# Side-chain replacements in a minibinder for a NinB family protein

The starting design was a 74-residue minibinder modelled against a NinB family protein from Burkholderiaceae.

Target: MAALYREFRLDRRGVLPNLIAFVKANALACFERGEPIRLIVTTDEKKRNVQQNKKLHAMLQEIADNAWWNGRQYPMEFWKEYYRRRFLLKDEYQLDDGGIIHVYWSTADLSVGHFGELIERIQMEAAHDFGIDWNL

Starting design: QKLIGEYIIGNVRARWYEEGDDLTLEIDFYNMKDSLDQLERNIKSFIAEFFKRSKKKDNIYVEPIFGAKKRRYQ

Predicted structure:
């Protein structure tokens, strides 16, 4: 199992050594792969959501490029909607005529914690179902 | 958000951004010629400065992001 996403909250005890260990373990390999690490240190929850969203789209593009399902590949937009409907059901409303309206969370509305969980679930499922190697 | 500073030390470039009471620091590693000990010291120095500058002392977090393109001429 590969986890591409890490978050370190520096206002908790003992977290800085873990960040440093992560960087020391990964920085050279990522640099040589052409994907150098960038660290975003922030108090801004909206900035964190933007970076998480960029990560999500990169993951979905990797799935689009490599996963085969029903004998074909699908574009990134398909996988975004597929996983949103799979993991982000918010509410259901039954109409008087017997119809059902499903409401799903937008990824833009997820908390930092929920967004991280979504990323992890997609990573786990894509690795399991399609053999995607997510490198830690 | 507004870029308020850019600094280069060794193989690290730091860019500082401000929006309201929020502060953001982007740290890029654009070559890996420094020792791991020097890299650690640089990161710790920038984070210490972040705590000094930030009005918010809670909810400070770091996200490593992959995908910055490797510099061809570094």

Binder strand 3 paired with the target strand around Leu39 and Val41, while strand 4 ran between that strand and the one carrying target Phe8. The binder helix covered target Leu10, Ile20 and Val23 and formed salt bridges with Lys24. All structures and outcomes were computed predictions, untested by experiment. Each mutant was built on the best design so far, called the reference, and every replacement was in the binder.

## Glu26 to Asn

The predicted binding outlook for Glu26 to Asn was neutral, and the reference stood. The strand 3 glutamate had rested against target Ile40, which the shorter asparagine only grazed, suggesting that this contact contributed little.

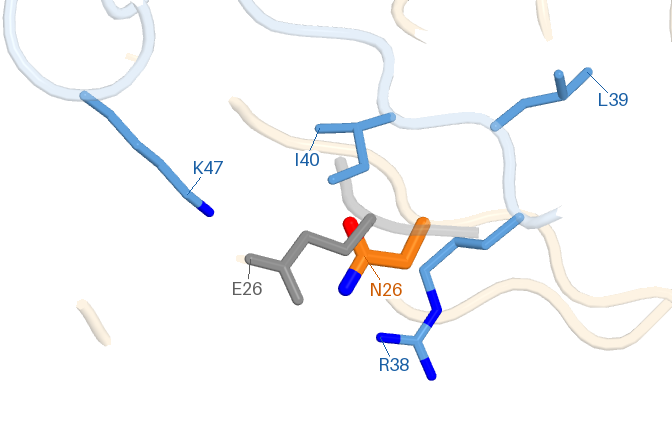
Glu26 to Asn near target Arg38, Leu39 and Ile40, with the old side chain gray, the new one orange and target residues blue. In every panel, a dashed line is a polar contact in that particular model; some don't hold up in repeat predictions, and the text doesn't count them.

## Ile27 to Val and Lys57 to Met

Ile27 to Val with Lys57 to Met seemed not to matter for modelled binding and was not kept. Valine, also a β-branched strand former, preserved the backbone bond and packing with target Leu39. The loop methionine reached target Arg12 and the pose shifted, without evident benefit.

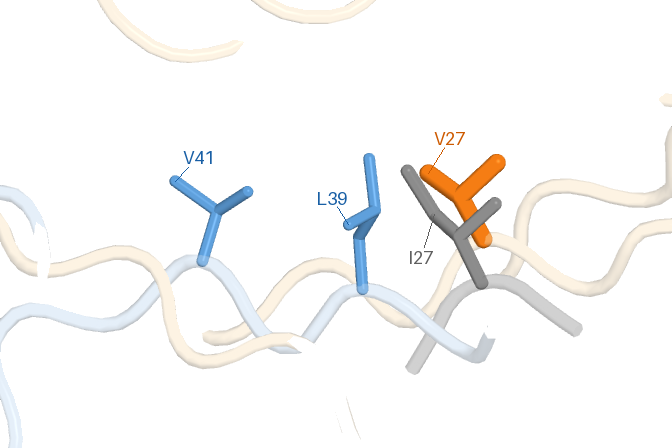
Ile27 to Val beside target Leu39 and Val41.

## Asn59 to Asp and Lys69 to Ser

Relative to the reference, Asn59 to Asp with Lys69 to Ser left predicted affinity about level. Loop position 59 exchanged a backbone hydrogen bond to target Asp11 for a salt bridge with target Arg9, perhaps an even trade. Position 69 made no lasting contact in either form. Neither replacement was retained.

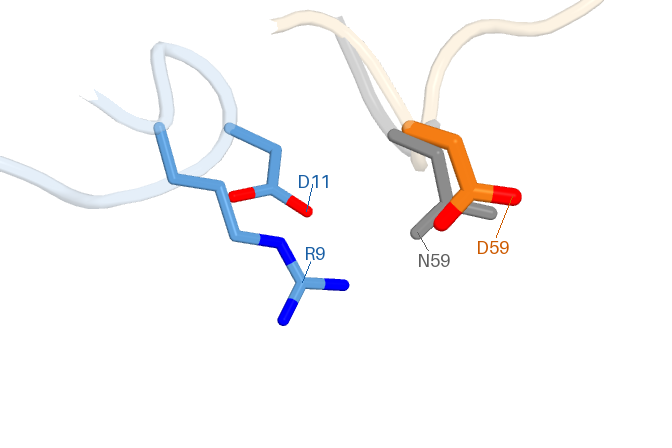
Asn59 to Asp with target Arg9 and Asp11.

## Leu25 to Val and Asp28 to Pro

For Leu25 to Val with Asp28 to Pro, the computed binding outlook was strongly negative, and the mutant was discarded. It could not be placed reliably on the target. In the reference, Leu25 had paired with and packed against target Val41, and Asp28 had formed a salt bridge with target Arg38. Proline lacks both that charge and an amide hydrogen and may have distorted strand 3, although the smaller valine could also have contributed.

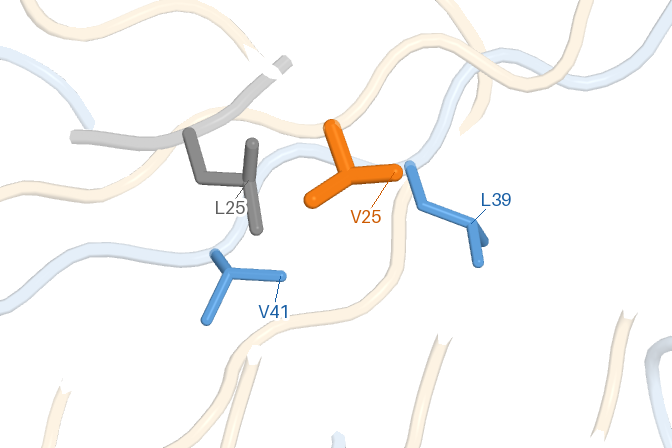
Leu25 to Val, superimposed on the reference pose, with target Leu39 and Val41.

## Asn59 to Arg and Val62 to Ile

Asn59 to Arg with Val62 to Ile appeared to make little difference to predicted binding and was set aside. Arginine found a salt bridge with target Glu45. On strand 4, isoleucine kept the backbone bond to target Phe8 and gained packing there while losing it at target Leu39, so this hydrophobic site apparently had room for another carbon.

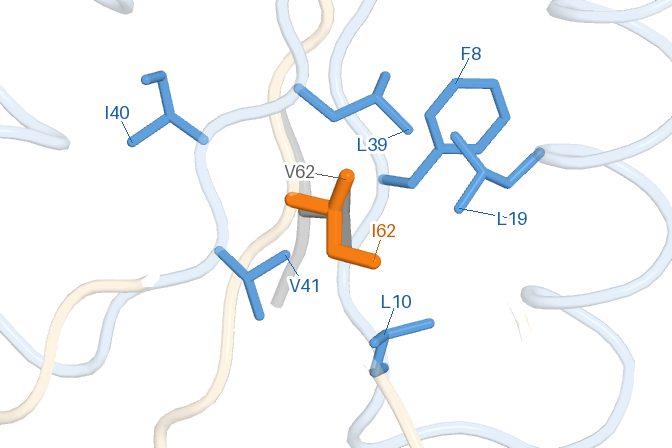
Val62 to Ile among target Phe8, Leu10, Leu19, Leu39 and Val41.

## Glu26 to Ala

Glu26 to Ala held computed affinity near that of the reference, which remained the starting design. Like asparagine, alanine gave up close contact with target Ile40, again implying that the glutamate was dispensable.

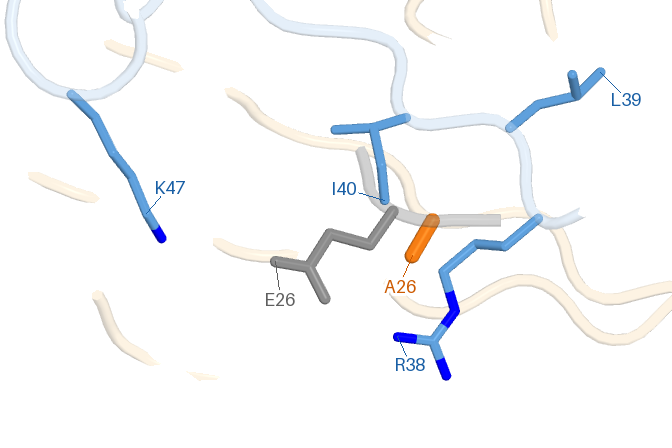
Glu26 to Ala opposite target Arg38, Leu39 and Ile40.

## Pro64 to Val

The predicted binding outlook for Pro64 to Val was positive, and this mutant became the reference. Proline had lain against target Arg6, Phe8, Phe22 and Leu39 but could not donate a backbone hydrogen bond. Valine paired with the backbone of target Arg6, kept the three hydrophobic contacts and added target Val23. More complete pairing along strand 4 probably explained the gain. Elsewhere, binder Phe29 acquired a backbone bond to target Ile37, and several peripheral contacts rearranged.

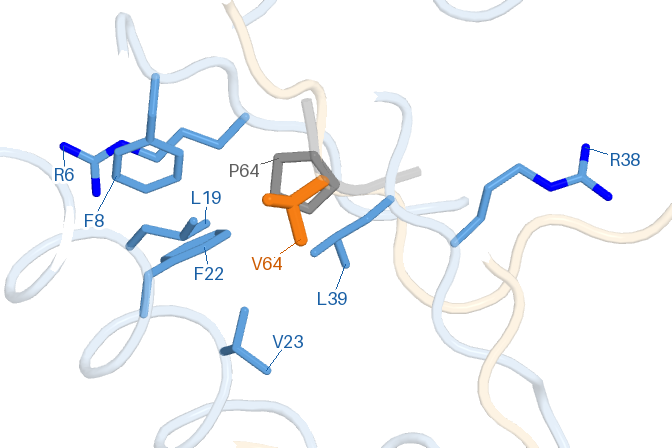
Pro64 to Val with target Arg6, Phe8, Phe22, Val23 and Leu39.

## Asp22 to Ser and Ile43 to Trp

Asp22 to Ser with Ile43 to Trp seemed to hurt modelled binding severely and was rejected. Serine removed a negative charge near target Asp44 but lost the hydrogen bond to target Thr43. On the helix, isoleucine had fitted against target Ile20, Val23 and Leu39; tryptophan left Val23 and extended to target Leu16, Leu19 and Val41. Its bulk may have disturbed the hydrophobic core of the interface, but neither replacement was tested alone.

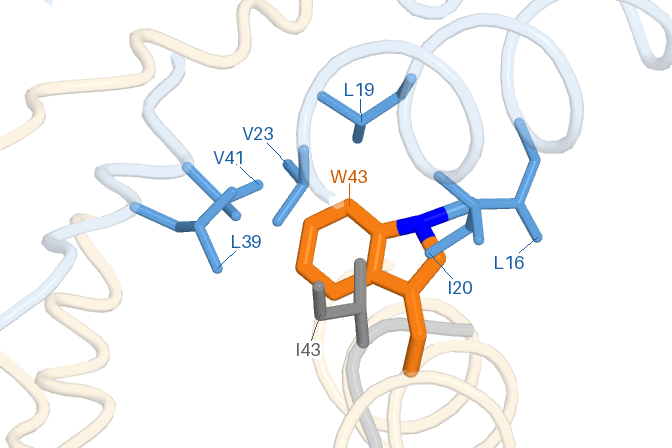
Ile43 to Trp among target Leu16, Leu19, Ile20, Val23, Leu39 and Val41.

## Asn31 to Ser and Ile65 to Tyr

Against the reference, Asn31 to Ser with Ile65 to Tyr kept expected affinity near baseline and was not adopted. Loop position 31 only brushed target Phe31 either way. Tyrosine maintained the backbone bond to target Arg38 and spread onto target Tyr5, Ile40 and Lys55, gains possibly offset by contacts lost elsewhere with target Phe31.

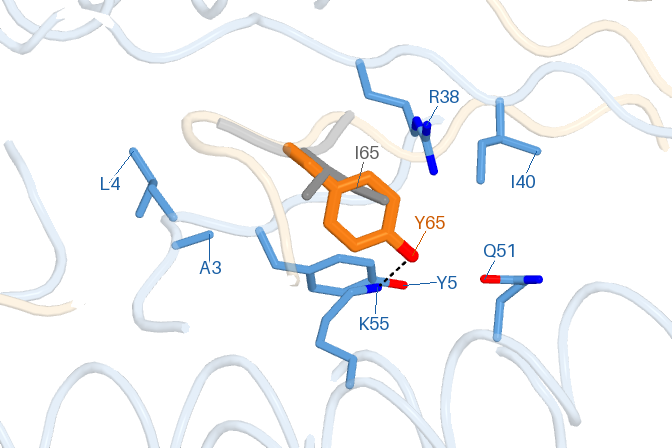
Ile65 to Tyr with target Tyr5, Arg38, Ile40 and Lys55.

## Asp28 to Tyr and Ile65 to Ala

The computed binding outlook for Asp28 to Tyr with Ile65 to Ala was neutral, leaving the reference unchanged. Tyrosine replaced the salt bridge to target Arg38 with packing against target Pro36 and Arg38, while binder Glu63 took over the charge pairing. Alanine preserved the backbone bond at position 65, where side-chain size seemed unimportant.

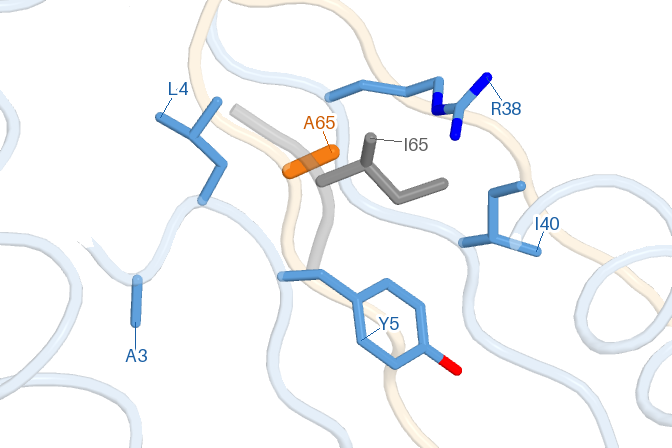
Ile65 to Ala near target Tyr5, Arg38 and Ile40.

## Ile27 to Lys and Phe66 to Pro

Ile27 to Lys with Phe66 to Pro had no apparent effect on predicted binding and was dropped. Lysine kept only the backbone bond to target Leu39. Proline still touched target Leu4 but lost the backbone bond to it, along with phenylalanine's packing against target Phe22, Val23, Asn26, Cys30 and Ile37. The contacts did not explain why such losses were tolerated.

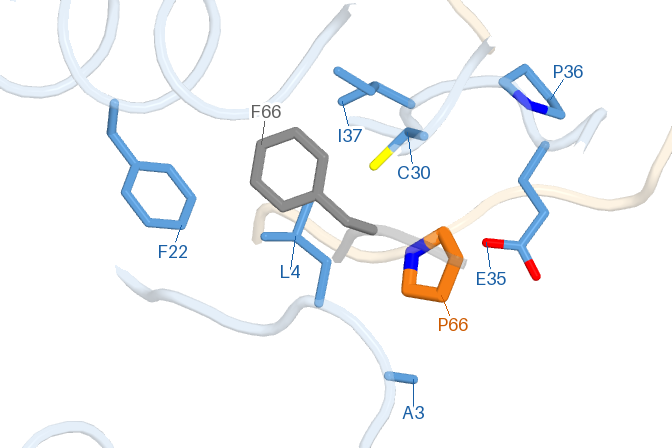
Phe66 to Pro with target Leu4, Phe22, Cys30 and Ile37.

## Phe66 to Met

Phe66 to Met roughly matched the reference in modelled affinity and was not carried forward. Flexible, nonpolar methionine retained the bond to target Leu4 and all of the ring's packing partners except target Cys30, suggesting that aromaticity was unnecessary.

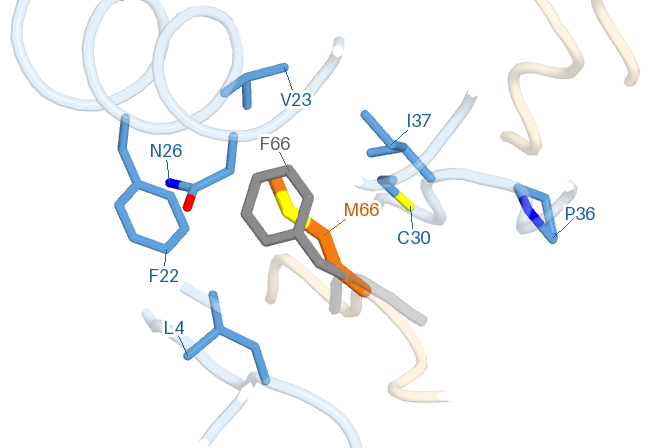
Phe66 to Met among target Leu4, Phe22, Val23, Asn26 and Ile37.

## Asp22 to Asn and Glu63 to Asp

For Asp22 to Asn with Glu63 to Asp, the predicted binding outlook was positive, and both joined Val64 in the reference. Asparagine kept the hydrogen bond to target Thr43 while removing a like charge beside target Asp44. Asp63 retained backbone pairing with target Ile40, lost contact with target Tyr5 and stayed near the negative target Glu7. Reduced repulsion at position 22 was a plausible cause, although the two effects were not separated.

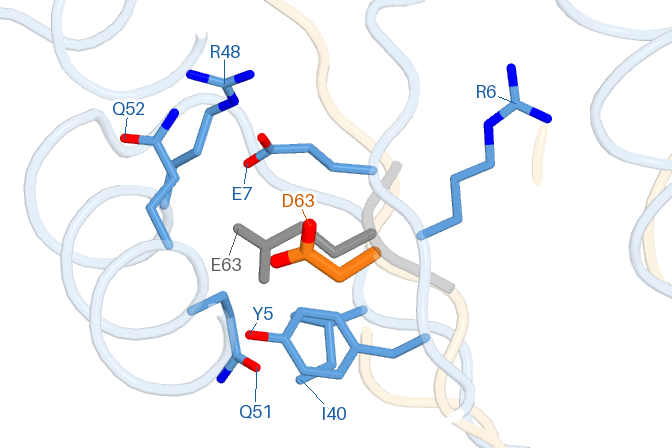
Glu63 to Asp with target Tyr5, Glu7, Ile40 and Gln51.

## Lys44 to Arg

Lys44 to Arg seemed immaterial to computed binding and was not kept. The helix lysine had only skimmed target Leu16, whereas arginine lay against target Ile20. Binder Ile47 meanwhile lost contact with target Leu10, perhaps cancelling any gain.

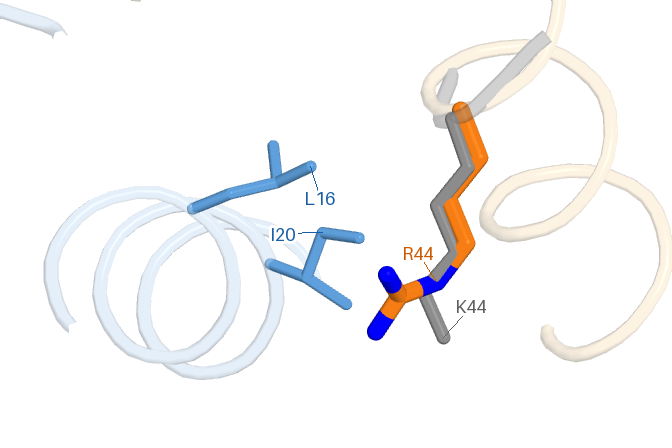
Lys44 to Arg near target Leu16 and Ile20.

## Phe51 to Tyr and Arg71 to Lys

Compared with the reference, Phe51 to Tyr with Arg71 to Lys left expected affinity about the same, and neither was adopted. Either aromatic ring covered target Leu10. Lysine lacked the loop arginine's close approach to target Arg38, suggesting that this peripheral repulsion cost little.

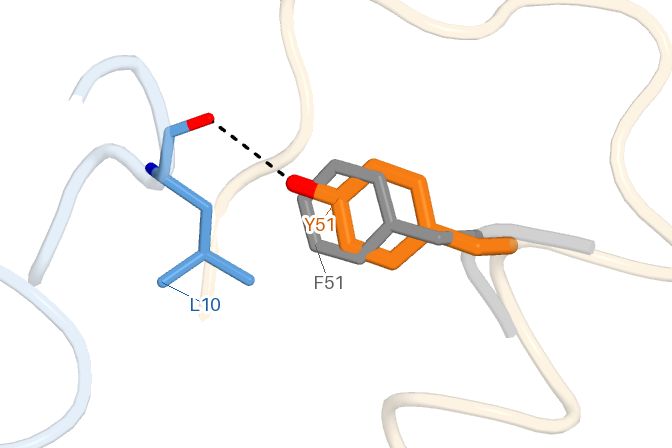
Phe51 to Tyr beside target Leu10.

## Asn22 to Tyr and Arg71 to Leu

The modelled binding outlook for Asn22 to Tyr with Arg71 to Leu was neutral, so the reference stood. Tyrosine rested against target Thr43 and Asp44 without the hydrogen bond, and leucine made no stable contact. Packing by an uncharged ring may have compensated for the missing bond.

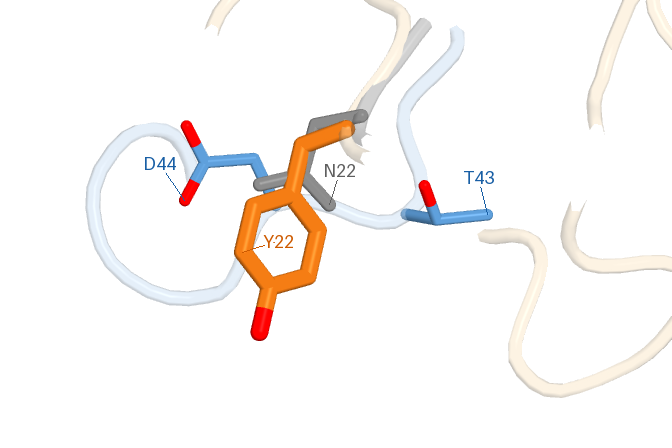
Asn22 to Tyr with target Thr43 and Asp44.

## The resulting design and the target's preferences

The best design carried Asp22 to Asn, Glu63 to Asp and Pro64 to Val. It was predicted to bind far better than the start, with a confidently modelled interface.

Final design: QKLIGEYIIGNVRARWYEEGDNLTLEIDFYNMKDSLDQLERNIKSFIAEFFKRSKKKDNIYVDVIFGAKKRRYQ

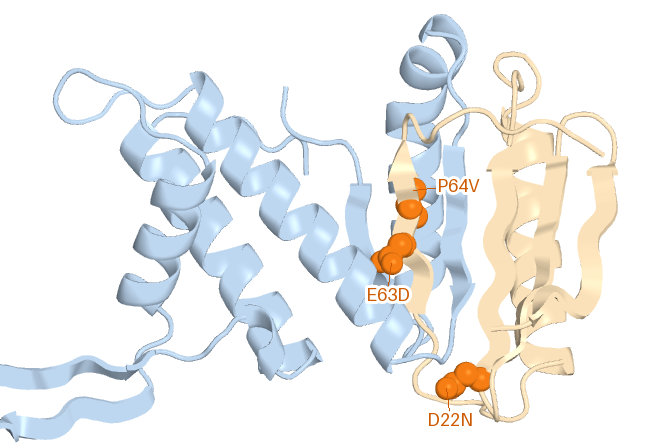
The final complex, with the target pale blue, the binder pale orange and side chains differing from the start as orange spheres.

The predictions favored continuous backbone pairing along binder positions 23 to 29 and 60 to 66. The clearest gain came from valine at 64, which offered both a backbone donor and hydrophobic packing. Medium aliphatic side chains at binder 43, 62 and 64 covered the patch around target Leu19, Val23 and Leu39, and an aromatic at 51 covered target Leu10. Binder Asp37 and Glu40, never varied, paired with target Lys24. Position 22 appeared to suit an uncharged residue that still engaged target Thr43, whereas 26, 59, 65 and 66 were permissive.

The predictions argued against proline within the paired strands, at 64 and probably 28, though it was tolerated at the strand end at 66. More tentatively, since the evidence came from double mutants, they disfavored a very bulky residue at 43 and a negative charge at 22, next to target Asp44.